Client: The target is UPF0235 protein ENS08_13500 from Chloroflexota, and the binder is a nanobody.

Target: MAKKEHRFVGGEGGAALAVRITPRARANEIVEVMDNGVVRIRLTASEKGDLNRALIEFLADVLGAPVDRLDIVAGETGREKLVSILDVDAAVVQQRLLNRMSG

Starting nanobody: QVQLQESGGGLVQAGGSLRLSCTYSGQISSADSIGWFRQAPGKERETVATIARGILITQYADAVKGRFTISRDNAKDTVYLEMNSLKPEDTAVYYCASLRVVGGREVVDNWGQGTQVTVSS

Modelled complex:
Amino acid sequence: MAKKEHRFVGGEGGAALAVRITPRARANEIVEVMDNGVVRIRLTASEKGDLNRALIEFLADVLGAPVDRLDIVAGETGREKLVSILDVDAAVVQQRLLNRMSG
Amino acid sequence: QVQLQESGGGLVQAGGSLRLSCTYSGQISSADSIGWFRQAPGKERETVATIARGILITQYADAVKGRFTISRDNAKDTVYLEMNSLKPEDTAVYYCASLRVVGGREVVDNWGQGTQVTVSS
């Protein structure tokens, strides 16, 4: 018998991002939003620094959202991470990422 | 809606190996994952392993680390579970499932039908 799902509150929007990070970069930047939706990001932080906090702060700035709406769901210790963003339309997230891309 | 179909289950001797396959269809984003779960008789369904679709993140239950490997072939919309060094306690119905990120966690969105794995001593 499958374990019952915990409550999911419908109606509130949110988005999830798969990100790939290049640490120790010269600047924080969105390098690419790939065709499959993966977001390539450069961060000045190192892997020995607080890479997760640096990522969350950068994305919060890009999206114009408070940091407490973002969470790292998977990939806590690596350069590839799944990020949850509460109370945001996925289309808005995509547009903001594309507008911020270097190039 | 994502649809999932498992295959590859069967009867195997302890110490043996099996490979399960999960073919899926429907809309899955790069931030979604596919997971294998199992349910032994009289027990709750438990997570075995998950793999993200767009990036290389895998997660394993402690009981299967070092023995099971999850992998994917995105060109075929297929996820595999390679099970080695099988033990009688691995006997269960194995389910493939799609997972979506909601509110800071991964939750199951859709289940497959399940495939029986029986490990004899």

How does it sit?

Consultant: All structures and effects here come from comparing computer predictions, not from measurement. Numbering runs sequentially along each chain, without an antibody scheme.

In CDR2, binder I55 nestles among target A18, V38, E80, K81 and L82. Binder L56 makes a backbone hydrogen bond to target E80, and binder I57 lies against target A74, G75, E80 and K81. In CDR1, S30 hydrogen-bonds to the backbone of target N36, while A31 meets target A16 and L17. In CDR3, V101 rests on target A16, V73 and S84, and G104 makes a backbone hydrogen bond to target S84.

Client: What do S30->V and I55->W do?

Consultant: This variant is far less likely to bind, by the model, and has no reliable pose. Valine cannot make serine's hydrogen bond to target N36, and tryptophan may crowd the site binder I55 fills. Either mutation could be responsible.

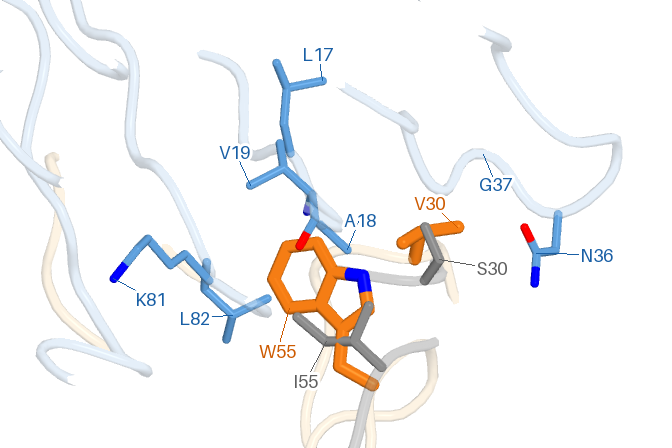
I55->W and S30->V on the earlier pose, near target A18, N36 and L82, with old side chains gray, new ones orange and target residues blue. In every panel, a dashed line is a polar contact in that particular model; the text counts only contacts that most of the models share.

Client: And L56->E?

Consultant: It is predicted to strengthen binding and becomes the running best. The backbone hydrogen bond to target E80 stays, and the glutamate also packs against that residue. The added contact may outweigh the cost of bringing two acids together.

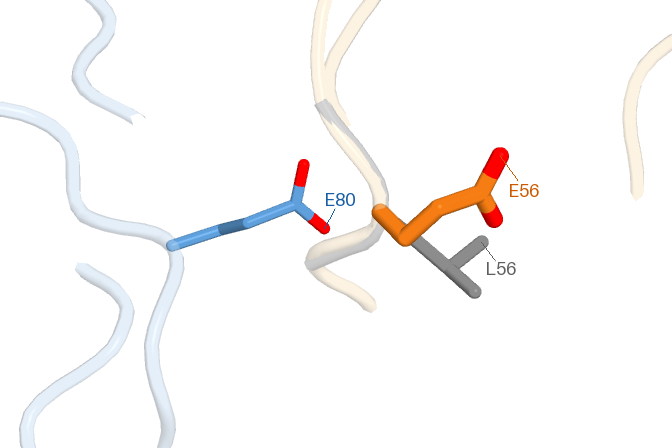
L56->E beside target E80, with the old binder laid onto the new pose.

Client: What about adding G104->R and R105->K?

Consultant: The pair is predicted to stabilize the complex, and both carry forward. Glycine's backbone bond to target S84 gives way to arginine's salt bridge with target D71 and hydrogen bond to the backbone of target D68. Binder position 105 only grazes target V73 either way, so R104 is the likelier contributor, though it is not isolated.

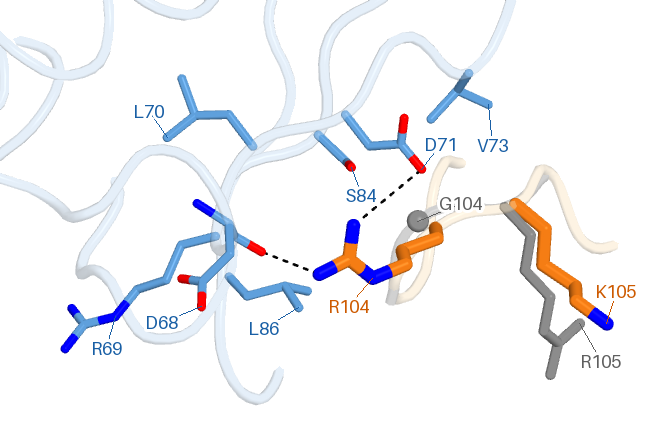
G104->R and R105->K near target D68, D71, V73 and S84.

Client: How do I28->E, I55->Y and R104->W fare?

Consultant: They make a far poorer predicted binder, which cannot be placed with confidence. Binder I28 only skims the target's N-terminus, but the other mutations replace a well-packed isoleucine and the partner of target D71 with large rings. Crowding and lost charge pairing are both plausible.

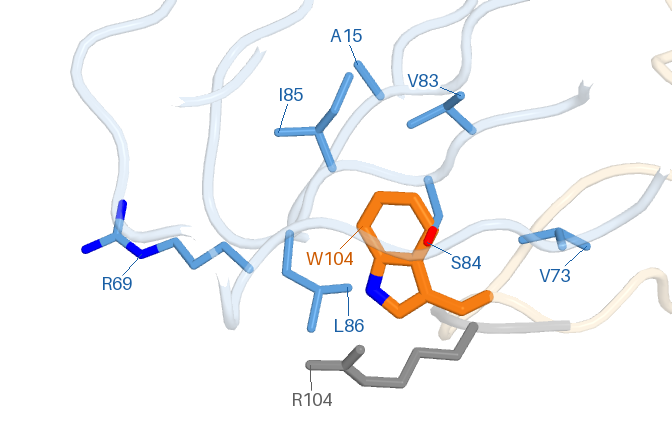
R104->W on the earlier pose, near target V73, S84 and L86.

Client: And R104->F alone?

Consultant: It is predicted to destabilize the complex greatly, leaving no dependable pose. Phenylalanine cannot reproduce arginine's polar links to target D68 and D71, and its rigid ring may fit badly there.

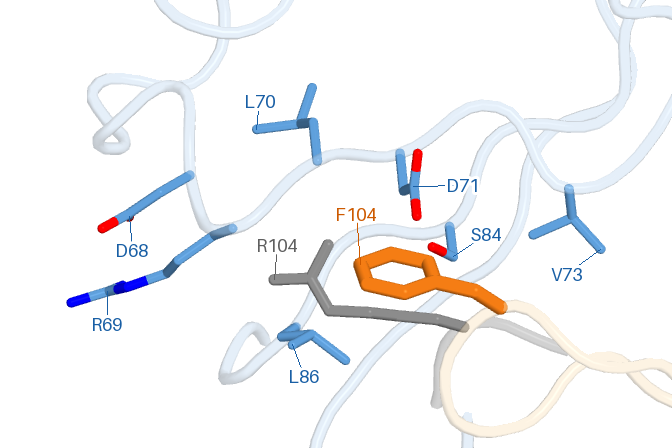
R104->F on the earlier pose, near target D68, D71 and L86.

Client: What comes of A31->Y, G54->W and I55->W?

Consultant: Binding is predicted to weaken sharply, and no trustworthy pose emerges. In the running best, binder A31 sits against target A16 and L17, binder G54 brushes target R20 and V38, and binder I55 is closely surrounded. Three aromatics probably need more room than this surface offers.

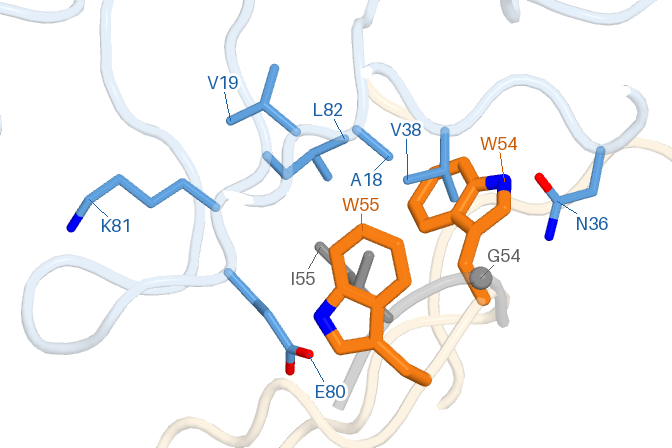
I55->W and G54->W near target A18, V38 and L82.

Client: How about E56->D with G103->R?

Consultant: This is a better predicted binder and the new running best. Arginine hydrogen-bonds to the backbone of target E12, lies against target L86 and forms a salt bridge with target D87. The backbone bond to target S84 passes from binder position 103 to R104. Aspartate keeps the backbone bond to target E80 despite the nearby like charge. The arginine's contacts may explain the gain, but the mutations come together.

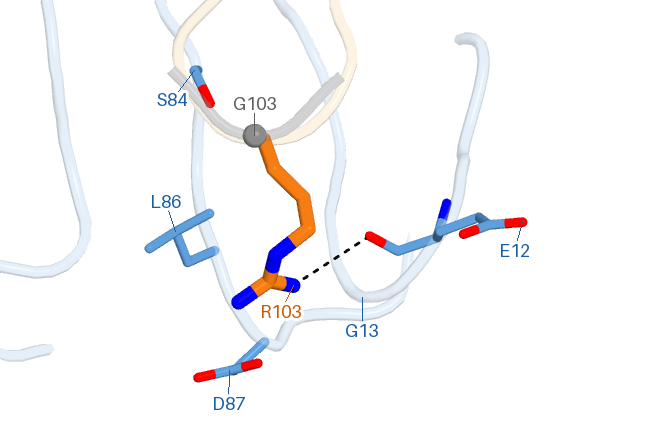
G103->R near target E12, L86 and D87.

Client: What happens with S29->L and I55->L?

Consultant: They are predicted to weaken binding. Binder position 29 moves from target V9 to R7 and N36. Leucine at 55 picks up target V19 but loses K81 and L82. New hydrogen bonds form from binder R53 and G54, while binder S30 loses its bond to target N36. Isoleucine's branching may fit better, though the CDR1 change could also matter.

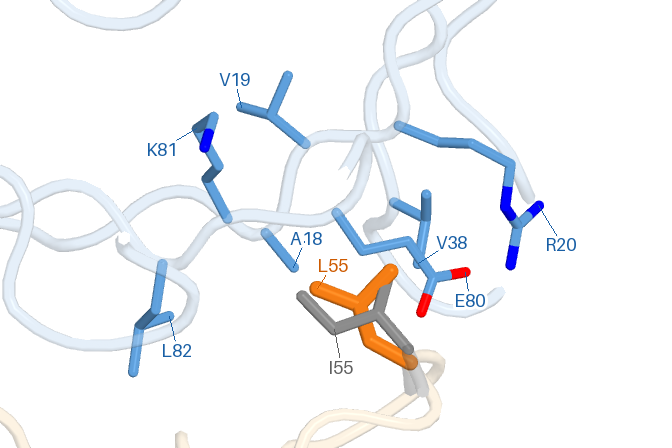
I55->L among target A18, V19, V38, K81 and L82.

Client: And R104->L?

Consultant: The variant is less likely to bind, by the model. Leucine keeps the backbone bond to target S84 and contact with L86, but loses target D68 and D71. Binder R103 also loses its salt bridge to target D87. Nonpolar packing apparently does not make up the difference here.

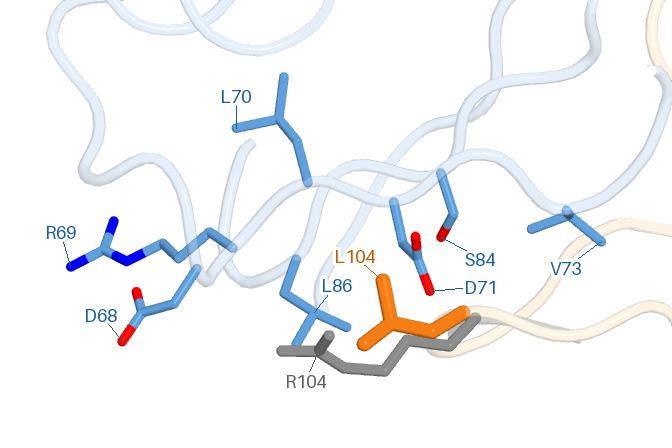
R104->L near target D71, S84 and L86.

Client: What do S30->I and R103->Y give?

Consultant: A poorer predicted binder. Isoleucine touches target N36 and G37 without serine's hydrogen bond. Tyrosine only skims the surface, giving up arginine's links to target E12 and D87. That acidic neighborhood probably suits a flexible cation better.

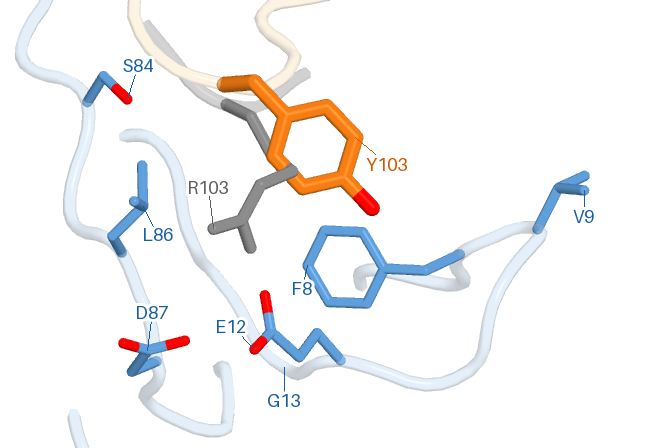
R103->Y near target E12, L86 and D87.

Client: How about I57->T with Q59->F?

Consultant: Together they are predicted to destabilize the complex severely. Threonine retains target A74 and hydrogen-bonds to the backbone of target E80, but loses isoleucine's packing against G75, E80 and K81. Binder position 59 goes from brushing target A74 to no lasting contact. Lost hydrophobic coverage may contribute, but neither mutation is isolated.

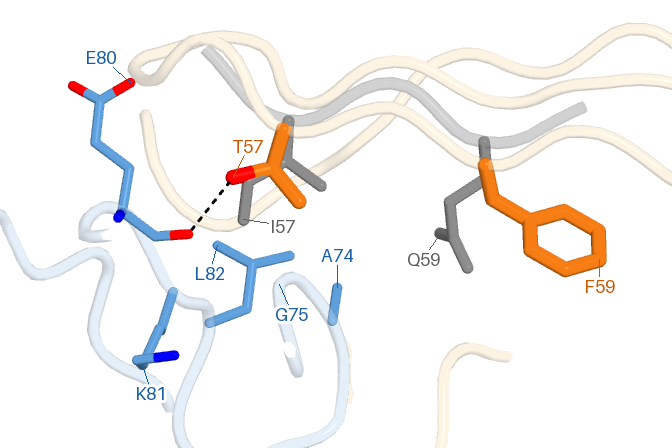
I57->T and Q59->F near target A74, G75 and E80.

Client: And I57->V with R104->G?

Consultant: Predicted binding is about unchanged, so neither carries forward from this variant. Valine keeps target A74, G75 and E80 but not K81, and binder A52 gains contact with target L82. Glycine retains only the backbone bond to target S84. Both mutations could be neutral, or their effects could cancel.

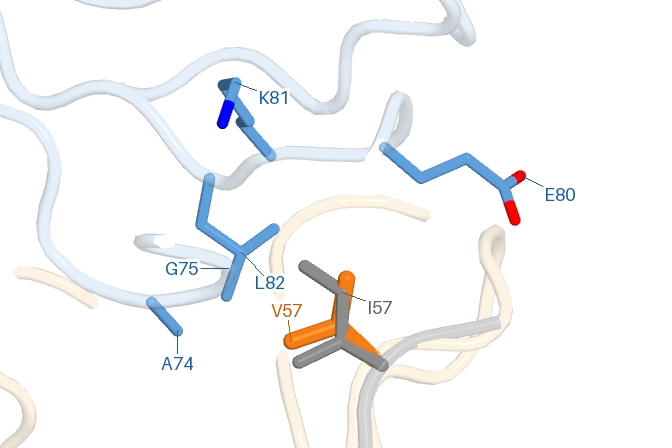
I57->V near target A74, G75, E80 and K81.

Client: What about D56->K, V101->M and R104->H?

Consultant: They are predicted to weaken binding. Lysine removes the like-charge pairing with target E80 and keeps the backbone bond, while methionine meets the same residues as valine. Histidine adds a hydrogen bond to target S84, but the salt bridges to target D71 and D87 disappear, which may outweigh any benefit.

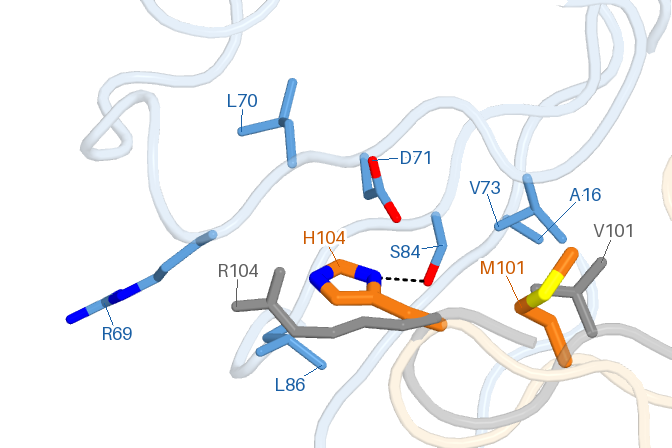
R104->H and V101->M near target A16, D71, V73 and S84.

Client: How do S30->I and R104->T compare?

Consultant: By the model, this variant is less likely to bind than the running best. Isoleucine again forfeits the hydrogen bond to target N36. Threonine touches target D71 without pairing its charge, and binder R103 gains a backbone bond to target S84 but loses D87. Polar losses in either loop could account for it.

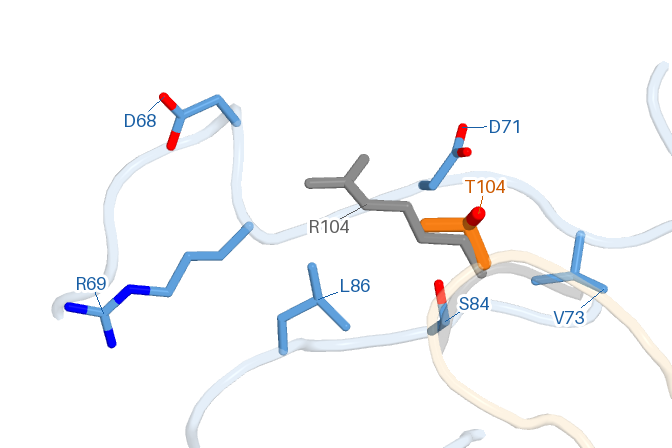
R104->T near target D68, D71 and S84.

Client: And A31->I by itself?

Consultant: It is predicted to destabilize the complex. Alanine fits against target A16 and L17, whereas isoleucine finds no consistent contact. Binder S30 loses its bond to target N36, binder I55 loses target L82, and binder R103 loses target D87. Despite some new packing elsewhere, the larger side chain seems to shift the whole fit.

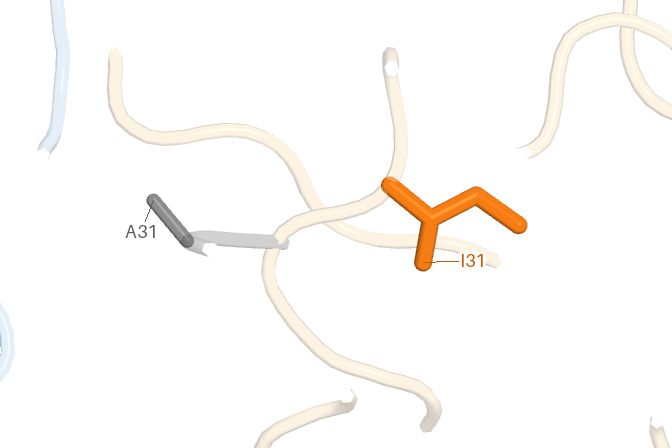
A31->I, with the old binder laid onto the new pose and no target residue close enough to draw.

Client: What does I57->V do alone?

Consultant: It is predicted to strengthen binding and joins the running best. Valine again gives up target K81 while holding A74, G75 and E80, and binder A52 reaches target L82. Trimming one carbon may let CDR2 settle more snugly. This also suggests that R104->G cancels the benefit when the two are paired.

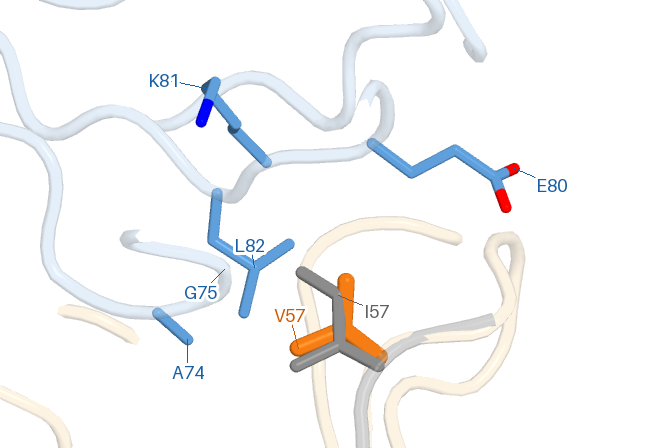
I57->V beside target A74, G75, E80 and L82.

Client: How about S30->A, R53->I and E106->R?

Consultant: The variant is more likely to bind, by the model, and all three carry forward. Alanine exchanges the hydrogen bond to target N36 for packing against G37, so that bond appears dispensable. Binder position 53 has no stable contact before or after, and 106 still only grazes target V73, A74 and L82. The contacts do not clearly explain the gain.

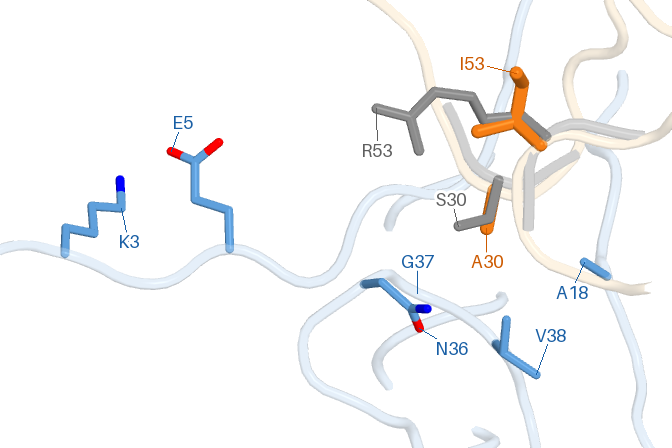
S30->A and R53->I near target N36, G37 and V38.

Client: And I28->V, G54->S and R104->I?

Consultant: Predicted binding stays about level, and the running best stands. Binder positions 28 and 54 have little contact either way. Isoleucine at 104 keeps only target L86, while binder R103 takes over the backbone bond to target S84 and binder R106 settles against target V73. Those adjustments may compensate for losing the D71 salt bridge.

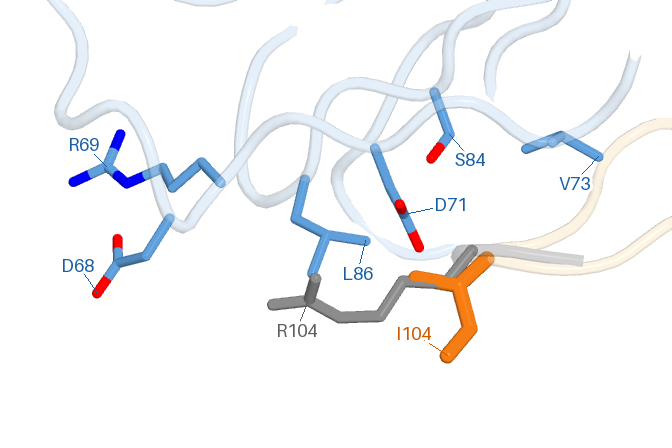
R104->I near target D71, S84 and L86.

Client: Which design is best overall?

Consultant: The one carrying S30->A, R53->I, L56->D, I57->V, G103->R, G104->R, R105->K and E106->R. It is a far better predicted binder than the start, with a confidently modelled interface.

Final nanobody: QVQLQESGGGLVQAGGSLRLSCTYSGQISAADSIGWFRQAPGKERETVATIAIGIDVTQYADAVKGRFTISRDNAKDTVYLEMNSLKPEDTAVYYCASLRVVRRKRVVDNWGQGTQVTVSS

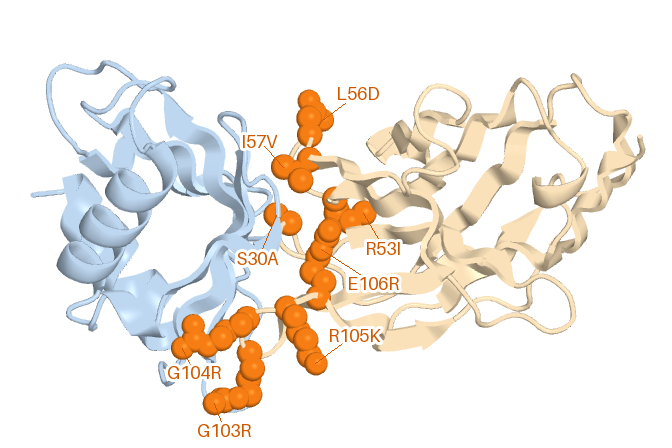
The final complex, with the target pale blue, the binder pale orange and side chains that differ from the start as orange spheres.

Client: So what does this target want from a binder?

Consultant: The predictions favor compact nonpolar side chains: binder A31 against target A16 and L17, binder I55 among target A18, V38 and L82, binder V57 over target A74 and G75, and binder V101 on target A16, V73 and S84. Binder A30 and A52 add small contacts, and backbone hydrogen bonds tie binder positions 56 and 104 to target E80 and S84.

They also favor arginines in CDR3, where the target is acidic. Binder R103 reaches target E12 and L86, though its D87 salt bridge is absent from the final interface. Binder R104 engages target D68 and D71, and no replacement improves on it, although glycine and isoleucine break even alongside other mutations.

The clearest things to avoid are isoleucine at binder position 31 and phenylalanine or leucine at 104. Aromatics or leucine at 55, branched residues at 30, threonine at 57 and tyrosine at 103 also look unfavorable, but that evidence comes only from combined mutations.